# Tuning an antibody Fv against PH0637

The target was PH0637, a UPF0111 protein from Pyrococcus horikoshii. Its site was a patch of helices and adjoining loops, rich in charged side chains. Whether a swap helped or hurt binding was predicted by computation, as were the structures, and none of it was checked by measurement.

Target sequence: MIKMQVWKKLFAKSPFKPLIRHAEVVVQTVETLEKALDSWARGDYENMKEYAKKVDDLEDIADKIKSELRDSITSKLLMPVQRTDILEYLHMQDKIADAAEDTAKWLLIKRNLDSIPNDIKDIILKMGKESIKAAKLVYEAIKQLDNVLESGFAEKEIKKEYKIIKQIEEVESKIDGLDSKLMEIVFTSELDWKDGLYILNIARTLSNISDKAKDTAERIRVLMNK

Starting Fv: VH: QVQLVQSGAEVKKPGASVKVSCETSGYTFTRYGISWVRQAPGHGLEWMGWISAYNGRTNYAQKLQGRVTMTTDTSTSTAYMELRSLRSDDTAVYYCARESYLPGDYVYFDYWGQGTLVTVSS VL: DIQMTQSPSSVSASVGDRVTITCRASQGISSYLAWFQHKPGKAPKLLIYKASTLESGVPSRFSGSGSGTDFTLTISSLQPEDFATYYCQQYNTFPYTFGQGTRLEIK

Co-folded model of the target and the binder:
Amino acid sequence: MIKMQVWKKLFAKSPFKPLIRHAEVVVQTVETLEKALDSWARGDYENMKEYAKKVDDLEDIADKIKSELRDSITSKLLMPVQRTDILEYLHMQDKIADAAEDTAKWLLIKRNLDSIPNDIKDIILKMGKESIKAAKLVYEAIKQLDNVLESGFAEKEIKKEYKIIKQIEEVESKIDGLDSKLMEIVFTSELDWKDGLYILNIARTLSNISDKAKDTAERIRVLMNK
Amino acid sequence: QVQLVQSGAEVKKPGASVKVSCETSGYTFTRYGISWVRQAPGHGLEWMGWISAYNGRTNYAQKLQGRVTMTTDTSTSTAYMELRSLRSDDTAVYYCARESYLPGDYVYFDYWGQGTLVTVSS
Amino acid sequence: DIQMTQSPSSVSASVGDRVTITCRASQGISSYLAWFQHKPGKAPKLLIYKASTLESGVPSRFSGSGSGTDFTLTISSLQPEDFATYYCQQYNTFPYTFGQGTRLEIK
Repeated sequence: MIKMQVWKKLFAKSPFKPLIRHAEVVVQTVETLEKALDSWARGDYENMKEYAKKVDDLEDIADKIKSELRDSITSKLLMPVQRTDILEYLHMQDKIADAAEDTAKWLLIKRNLDSIPNDIKDIILKMGKESIKAAKLVYEAIKQLDNVLESGFAEKEIKKEYKIIKQIEEVESKIDGLDSKLMEIVFTSELDWKDGLYILNIARTLSNISDKAKDTAERIRVLMNK
Repeated sequence: QVQLVQSGAEVKKPGASVKVSCETSGYTFTRYGISWVRQAPGHGLEWMGWISAYNGRTNYAQKLQGRVTMTTDTSTSTAYMELRSLRSDDTAVYYCARESYLPGDYVYFDYWGQGTLVTVSS
Repeated sequence: DIQMTQSPSSVSASVGDRVTITCRASQGISSYLAWFQHKPGKAPKLLIYKASTLESGVPSRFSGSGSGTDFTLTISSLQPEDFATYYCQQYNTFPYTFGQGTRLEIK
């Protein structure tokens, strides 16, 4: 009840402000994942486990915010954008946190990483850093969309929005390149097949973070075109 | 100034054991790994194994698996290498060397002990 | 285990010469390669790490290049103190293996 009234007040100020509040938690989730990845790569299982638990807790918070926002949007709420477009954006943005939790779950599976070569660990860390950059750019993009609305869709503010969206696309493309490089290394090295599967699944979940960031950026294009 | 100081030369008979010490100073012992490397006369360097000073985890060269034990004592910042069932071809200079645990630290064997000659003769 | 093969096994050179030593890994090691200088009666000395990064205090006449499987150590103008045995080592995958060594002798 109290939270629904808070969300309804935010929607009355701007249809994008509640999405910004959700995005803040998504960024915290992926930043915590970076700390889990750093600990994982150093072989510090206990710190990695602590950060992985925190990723799970933050994803739960993001999911609860998504549910509260969905419940607070009604057919009587007058907004300059369609309700379905807001909900589709929220769905995609929440999937970023889901993908970060999936990564954390995979990190927990292997306690000893001595069998994993350093070049593989470095590529995973680079993919992690780029994934976090993508999530932060999504946060900047939704904040800039609010500026576009407040300016009455001024051309200057629209150009800034498209620049951020292009940066998200460039980061996603870079992660695809890293994933391809990793796949080649895994399949041409003498890595145990269980380690290969483990590494490729971590890479898949990190690629999912950037894929969902790109999907979210595409929903920003929809929200901006009214 | 990082220093690694090893125990003195030893003469052993075949079948005996040797334990070489490597006392470290000038850095935080638990933040770096210690590798052991040996060189037999007329041969190149041979990596024997590694130990984490953080948690005691080890990784041994397959050739030496079952004959080597590496340990640390964090209270004295000292690493130990014990080689058992000595053979004449174990005659070598044994070195300890500091290394980082990857990734994030990449400089490896940046500081070495002075070497310990172990002679195995009948 | 990753085998590291150096060539040549030895090289004779004069002071002032440019010397090139190569190192080949049996499988990809990215840039996780170090070069060491080893003189009789002394501990090995780190020259280059991460294939091309010069260790602090090492003269700039030493340089390293390569990635993947093929690596090169170059001494641009040989000095009297450079006569030693040189080893490459991979540190990408346990066990961290050494090349067999290259002996650099004065001509």

Binder residues carry H: for the heavy chain or L: for the light chain, and target residues have no prefix. Numbering is sequential along each chain.

At the start, L:N92 hydrogen-bonded to N118 and D119, with L:S30, L:Y32 and the L:Y91 backbone gathered around the same pair. H:R57 formed a salt bridge with D114, L:F94 rested against that aspartate, and H:Y101 lay against R42.

## The loops around N118 and D119

Round 1 combined L:S30N, L:N92I and L:T93I, and predicted affinity fell. The Fv could no longer be placed reliably on the target. Isoleucine cannot supply the side-chain hydrogen bonds of L:N92, a plausible cause, though the swaps were not tested separately.

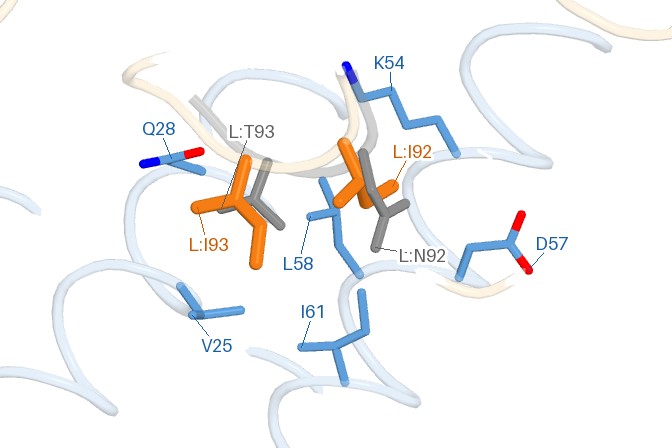
L:N92I and L:T93I near Q28, D57 and L58, with the old binder overlaid on the new pose, old side chains gray, new ones orange and target residues blue. Here and below, any dashes link polar atoms that lie close in one sampled model; the description keeps to bonds found in a majority of the models.

Round 2 paired H:W50N with L:Y32G. The modelled interaction got weaker, again without a trustworthy pose. L:Y32 had covered N118 and D119, while H:W50 had grazed D114, so removing both rings probably took away supporting surface. The starting Fv remained the working design.

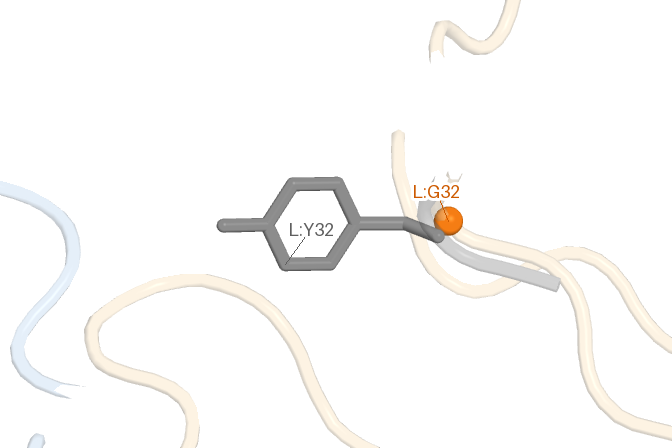
L:Y32G, with the old binder overlaid on the new pose and no target residue close enough to draw.

## CDR-H1 and CDR-H3

With H:G33Y, H:E99T and H:Y108R in round 3, predicted affinity rose, making this the working design. H:Y33 only brushed D114, and the other two positions had no stable contact before or after. Elsewhere, H:L102 settled against R42 and L:F94 lost its packing on D114. A more positive CDR-H3 may have suited the nearby aspartates, but the contacts offered no clear explanation.

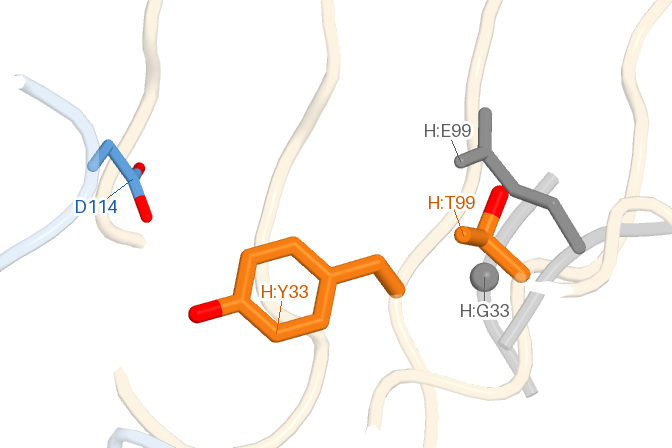
H:G33Y and H:E99T, shown with D114.

Round 4 reversed one swap with H:Y33G and added H:Y106W. The modelled interaction got stronger, and both were kept. Neither new residue touched the target steadily, so the benefit may have been indirect. H:Y54 gained a hydrogen bond to N47 and L:S30 one to D119, although H:W50 lost packing on D114 and L:K50 approached the like-charged K126.

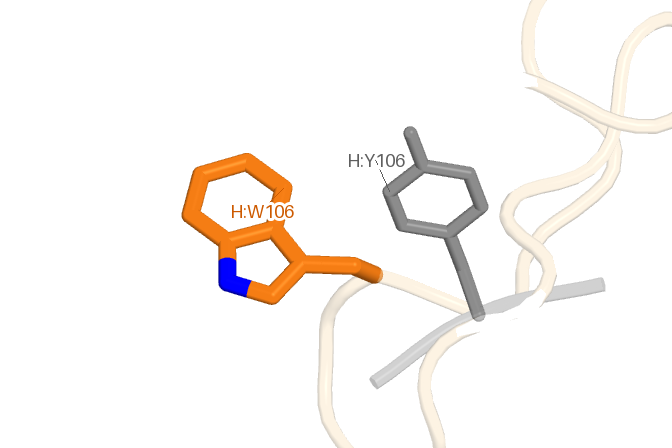
H:Y106W, with no target residue close enough to draw.

## The loops facing R42, D114 and D119

Round 5 brought H:L102E, L:S30R, L:Y91K and L:T93W. Predicted affinity held about level, and the swaps were dropped. H:E102 turned packing on R42 into a salt bridge, L:R30 bridged to D119, and L:W93 spread over P117, E190 and L191. L:K91 kept the backbone bond to N118. Like charges may have offset the gains, since L:R30 sat near K181 and H:R31 near R42.

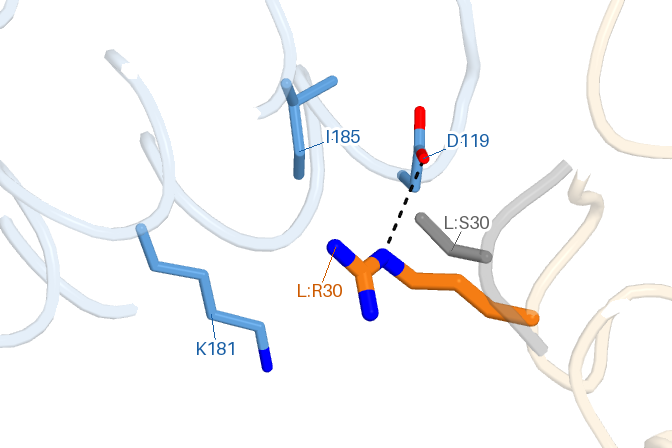
L:S30R, shown with D119, K181 and I185.

In round 6, H:R31S and H:S52R left the modelled interaction much the same and were not kept. H:R52 reached D114 and the R42 backbone, where serine had made no lasting contact, while H:S31 stayed uninvolved. H:Y54 lost its hydrogen bonds to D44 and N47 but found the D44 backbone, suggesting an even trade.

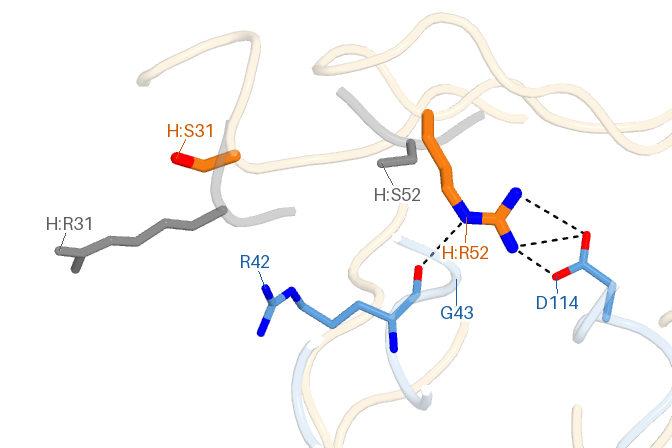
H:S52R and H:R31S, shown with R42, G43 and D114.

Round 7 tried H:R31D with H:V107E, and predicted affinity fell. H:D31 made no stable contact, and H:E107 skimmed N118 as valine had. H:W106 even gained packing on K121, so the contacts did not explain the loss. Extra negative charge near an aspartate-rich surface was one possible reason.

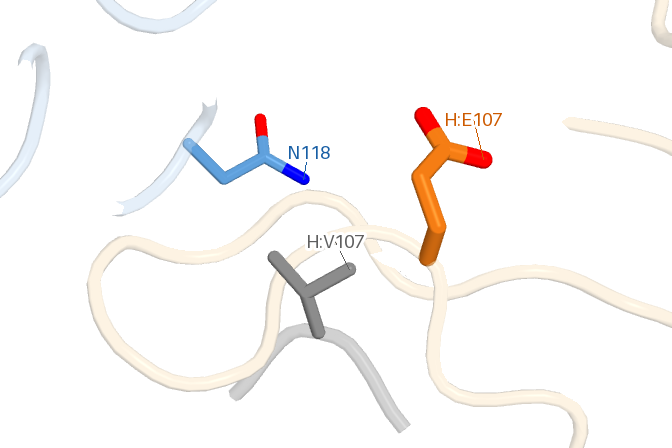
H:V107E, shown with N118.

## CDR-H3 and CDR-L3

After H:W106Y and L:F94W in round 8, the modelled interaction got far weaker. Neither H:W106 nor H:Y106 held a steady contact. L:W94 still lay against D114 and added a bond to its backbone, but hydrogen bonds vanished between H:N59 and D114, H:Y54 and N47, and L:S30 and D119. The bulkier ring may have nudged the interface out of register.

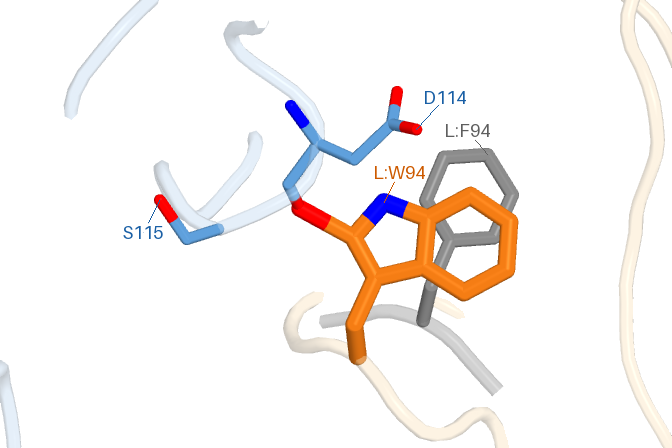
L:F94W, shown with D114 and S115.

Round 9 combined H:L102T, H:D105T and H:W106Y. Predicted affinity hardly moved, and the round 4 design stayed. H:T102 gave up leucine's packing on R42, H:T105 just reached D122, and H:Y54 lost its bond to N47. Because H:W106Y was tolerated here, L:F94W became the likelier culprit in round 8, although neither round isolated a swap.

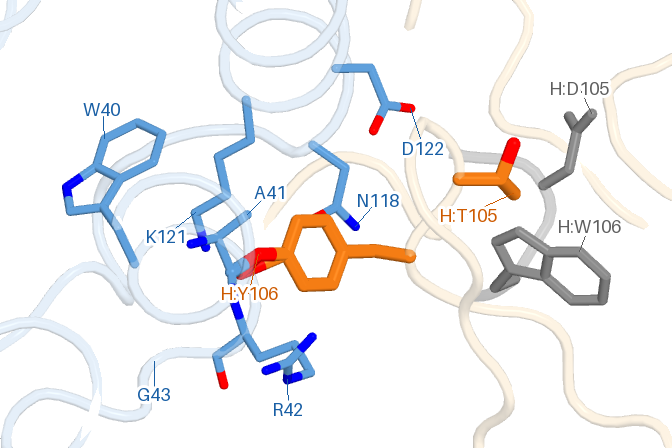
H:W106Y and H:D105T near A41, N118, K121 and D122, with the old binder overlaid on the new pose.

Round 10 introduced H:R31D, H:D105N, L:G28S and L:F94Y. Predicted affinity rose slightly, and all four entered the working design. L:Y94 preserved phenylalanine's packing on D114, while the others made no lasting contact. The gain may have come from CDR-H3 settling closer, with H:P103 against R42 and H:W106 against K121 and D122. L:K50 also left the vicinity of K126. The presence of H:R31D here pointed toward H:V107E as the trouble in round 7.

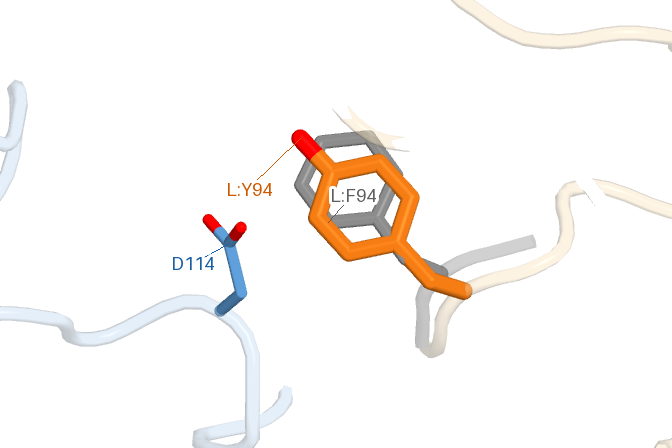
L:F94Y, shown with D114.

In round 11, H:N105D and L:T93W made no real difference to the modelled interaction and were set aside. Where threonine had grazed P117, L:W93 covered P117, S189 and L191. H:D105 had no stable partner, and H:P103 lost its packing on R42, perhaps cancelling any benefit from the larger ring.

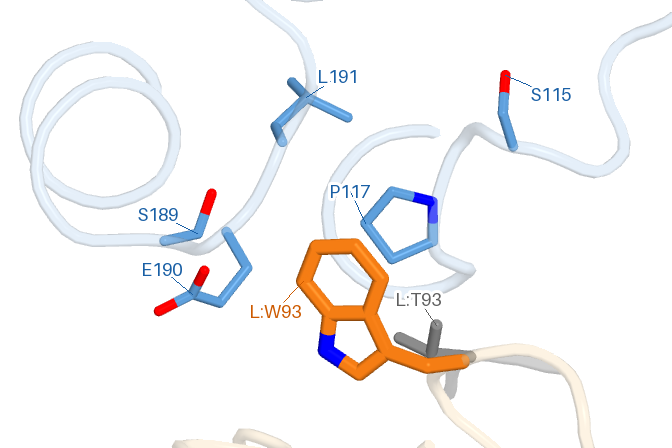
L:T93W, shown with S115, P117, S189, E190 and L191.

Round 12 made the swaps H:W106H, L:Y91Q and L:Y94N, and the modelled interaction got weaker. H:W106 had by then nestled among A41, N118, K121 and D122, hydrogen-bonding to D122, and the smaller histidine held none of this. L:N94 scarcely reached D114, whereas L:Q91 retained the backbone bond to N118. Lost aromatic packing was a likely cause, though H:Y54 also let go of D44 and N47.

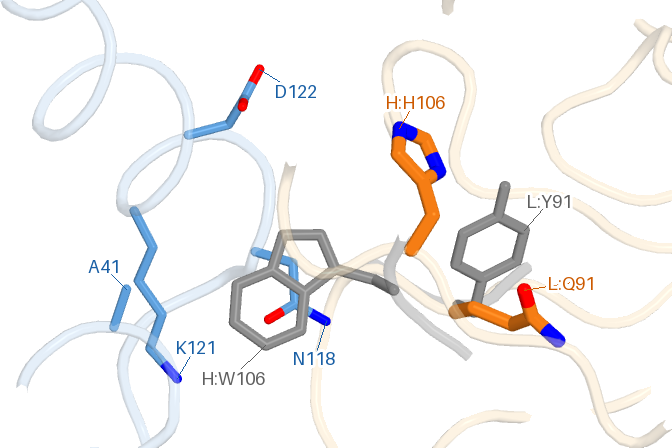
H:W106H and L:Y91Q, shown with A41, N118, K121 and D122.

H:N59K, H:P103N, L:T93V and L:Y94N followed in round 13, and predicted affinity fell. D114 lost its hydrogen bond from H:N59, its salt bridge with H:R57 and the ring of L:Y94. Proline's packing on A41, R42 and L125 disappeared, as did the H:G104 backbone bond to D122. New contacts, including L:V93 against P117 and a salt bridge from H:D31 to R42, apparently could not compensate. The round 10 design stayed.

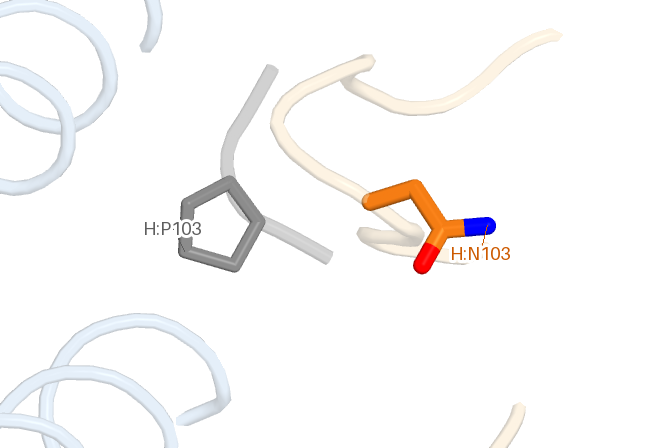
H:P103N, with the old binder overlaid on the new pose and no target residue close enough to draw.

## The edges near D44 and P117

Round 14 combined H:Y54R, H:N105D, L:S31D and L:T93W. The modelled interaction got slightly stronger, and the set was carried forward. H:R54 replaced tyrosine's hydrogen bonds to D44 and N47 with a salt bridge to D44, and L:W93 again covered P117, S189 and L191. Neither new aspartate touched the target steadily. Comparison with round 11 suggested that H:Y54R, L:S31D or both made the difference.

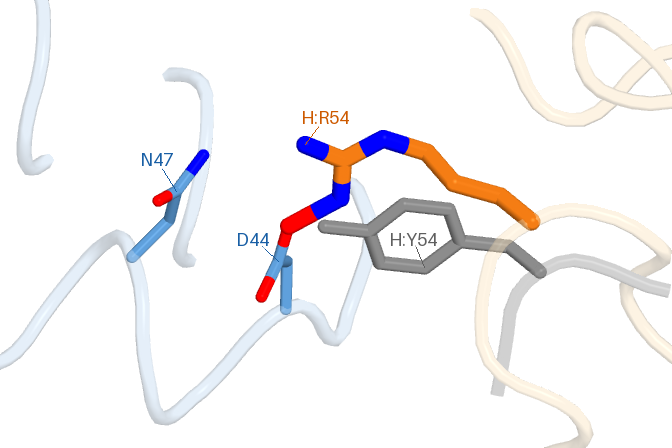
H:Y54R, shown with D44 and N47.

With H:L102K, L:S28Y and L:W93Y in round 15, predicted affinity rose, giving a new working design. H:K102 only brushed R42, as leucine had, and L:Y28 made a faint new contact with D119. L:Y93 kept P117 but released S189 and L191, so tryptophan's wider reach seemed dispensable. These modest changes did not reveal which swap helped.

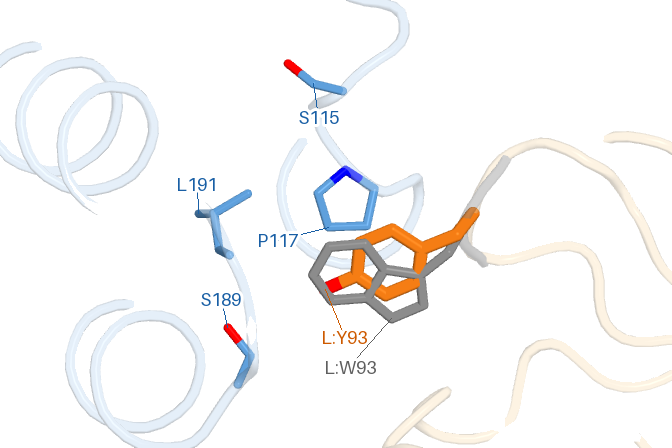
L:W93Y, shown with S115, P117, S189 and L191.

## The surface around R42, D44 and D114

Round 16 tested H:P103H alone, and the modelled interaction got weaker. Proline had rested on R42 and L125, whereas histidine hydrogen-bonded to E34, D38 and K129. The H:G104 backbone bond to D122 was lost, as in round 13, along with the bond from L:S30 to D119. Proline's rigid ring probably held the loop in a shape worth more than the new polar contacts.

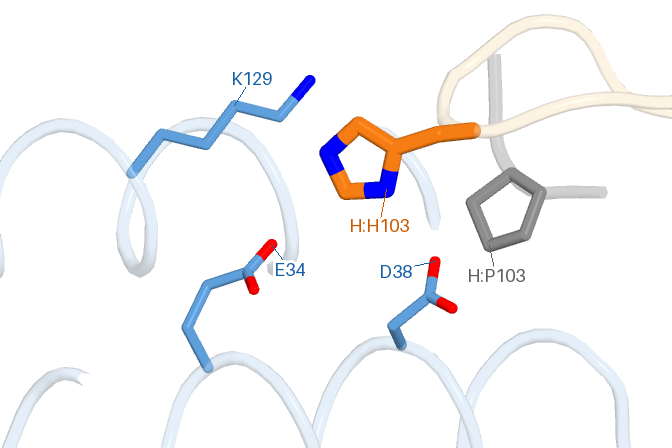
H:P103H near E34, D38 and K129, with the old binder overlaid on the new pose.

Round 17 paired L:Q27S with L:Y94R. Predicted affinity probably fell, and neither was kept. L:S27 exchanged packing on E190 for a hydrogen bond. L:R94 formed a salt bridge with D114 but came close to K121, and H:N59 lost its bond to D114. Repulsion and the missing ring may have outweighed the new charge pair.

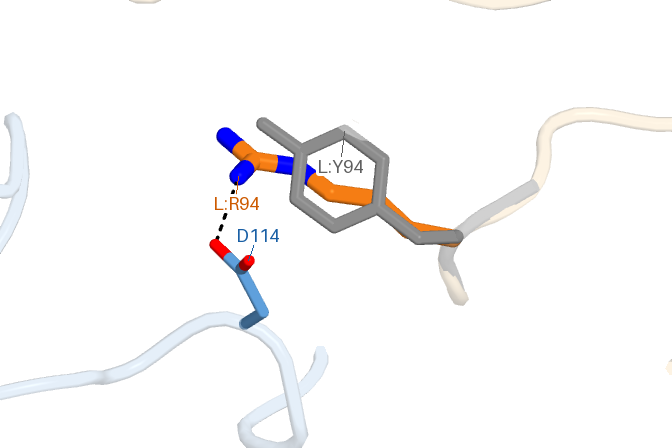
L:Y94R, shown with D114.

In round 18, H:R54Y left predicted affinity about where it was, so arginine stayed. H:R54 had by then been only grazing D44, and tyrosine restored a hydrogen bond to it. Either residue seemed acceptable, which cautioned against crediting round 14 to the salt bridge.

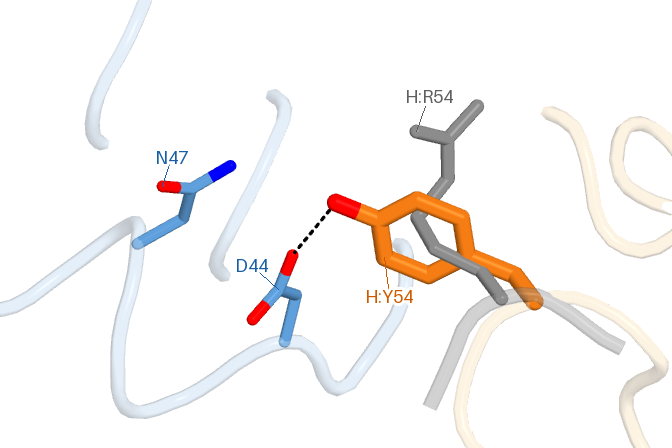
H:R54Y, shown with D44 and N47.

## The whole interface

The best design came from round 15, with a confidently modelled interface and predicted affinity far above that of the start. It carried H:R31D, H:Y54R, H:E99T, H:L102K, H:Y106W, H:Y108R, L:G28Y, L:S31D, L:T93Y and L:F94Y.

Final Fv: VH: QVQLVQSGAEVKKPGASVKVSCETSGYTFTDYGISWVRQAPGHGLEWMGWISARNGRTNYAQKLQGRVTMTTDTSTSTAYMELRSLRSDDTAVYYCARTSYKPGDWVRFDYWGQGTLVTVSS VL: DIQMTQSPSSVSASVGDRVTITCRASQYISDYLAWFQHKPGKAPKLLIYKASTLESGVPSRFSGSGSGTDFTLTISSLQPEDFATYYCQQYNYYPYTFGQGTRLEIK

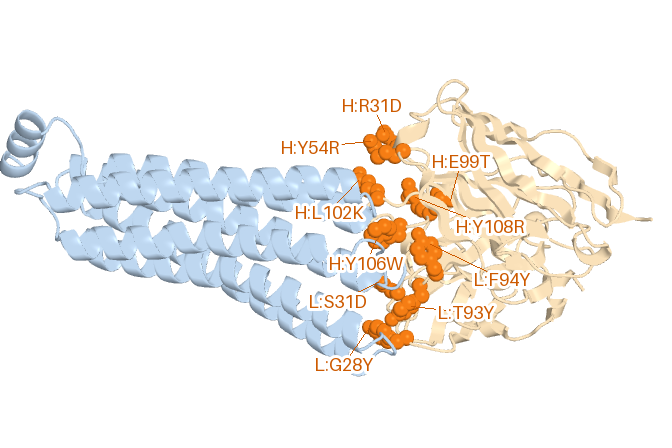
The final complex, with the target pale blue, the binder pale orange and side chains that differ from the start as orange spheres.

The predictions favored a hydrogen-bond network around N118, D119 and D122, supplied by the neutral polar side chains of L:N92, L:S30, L:Y32 and L:Y96 and by the L:Y91 backbone. In CDR-H3, they favored the rigid H:P103 against R42 and L125, the H:G104 backbone bonded to D122, and the large ring of H:W106 among A41, N118, K121 and D122. Of these, only the proline was tested by a lone swap.

D114 was best served by the positive H:R57, the amide of H:N59 and a medium-sized aromatic such as L:Y94, with L:Y93 covering P117 nearby. H:R54 and H:K102 sat at more forgiving positions.

The predictions disfavored replacing H:P103, as well as combinations that stripped L:N92 or L:Y32, shrank H:W106 to histidine, or made H:V107 acidic. Designs with tryptophan, asparagine or probably arginine in place of L:Y94 also fared worse. On this surface of mixed charges, an added salt bridge was no dependable route to higher predicted affinity, especially when it displaced existing hydrogen bonds or brought like charges together.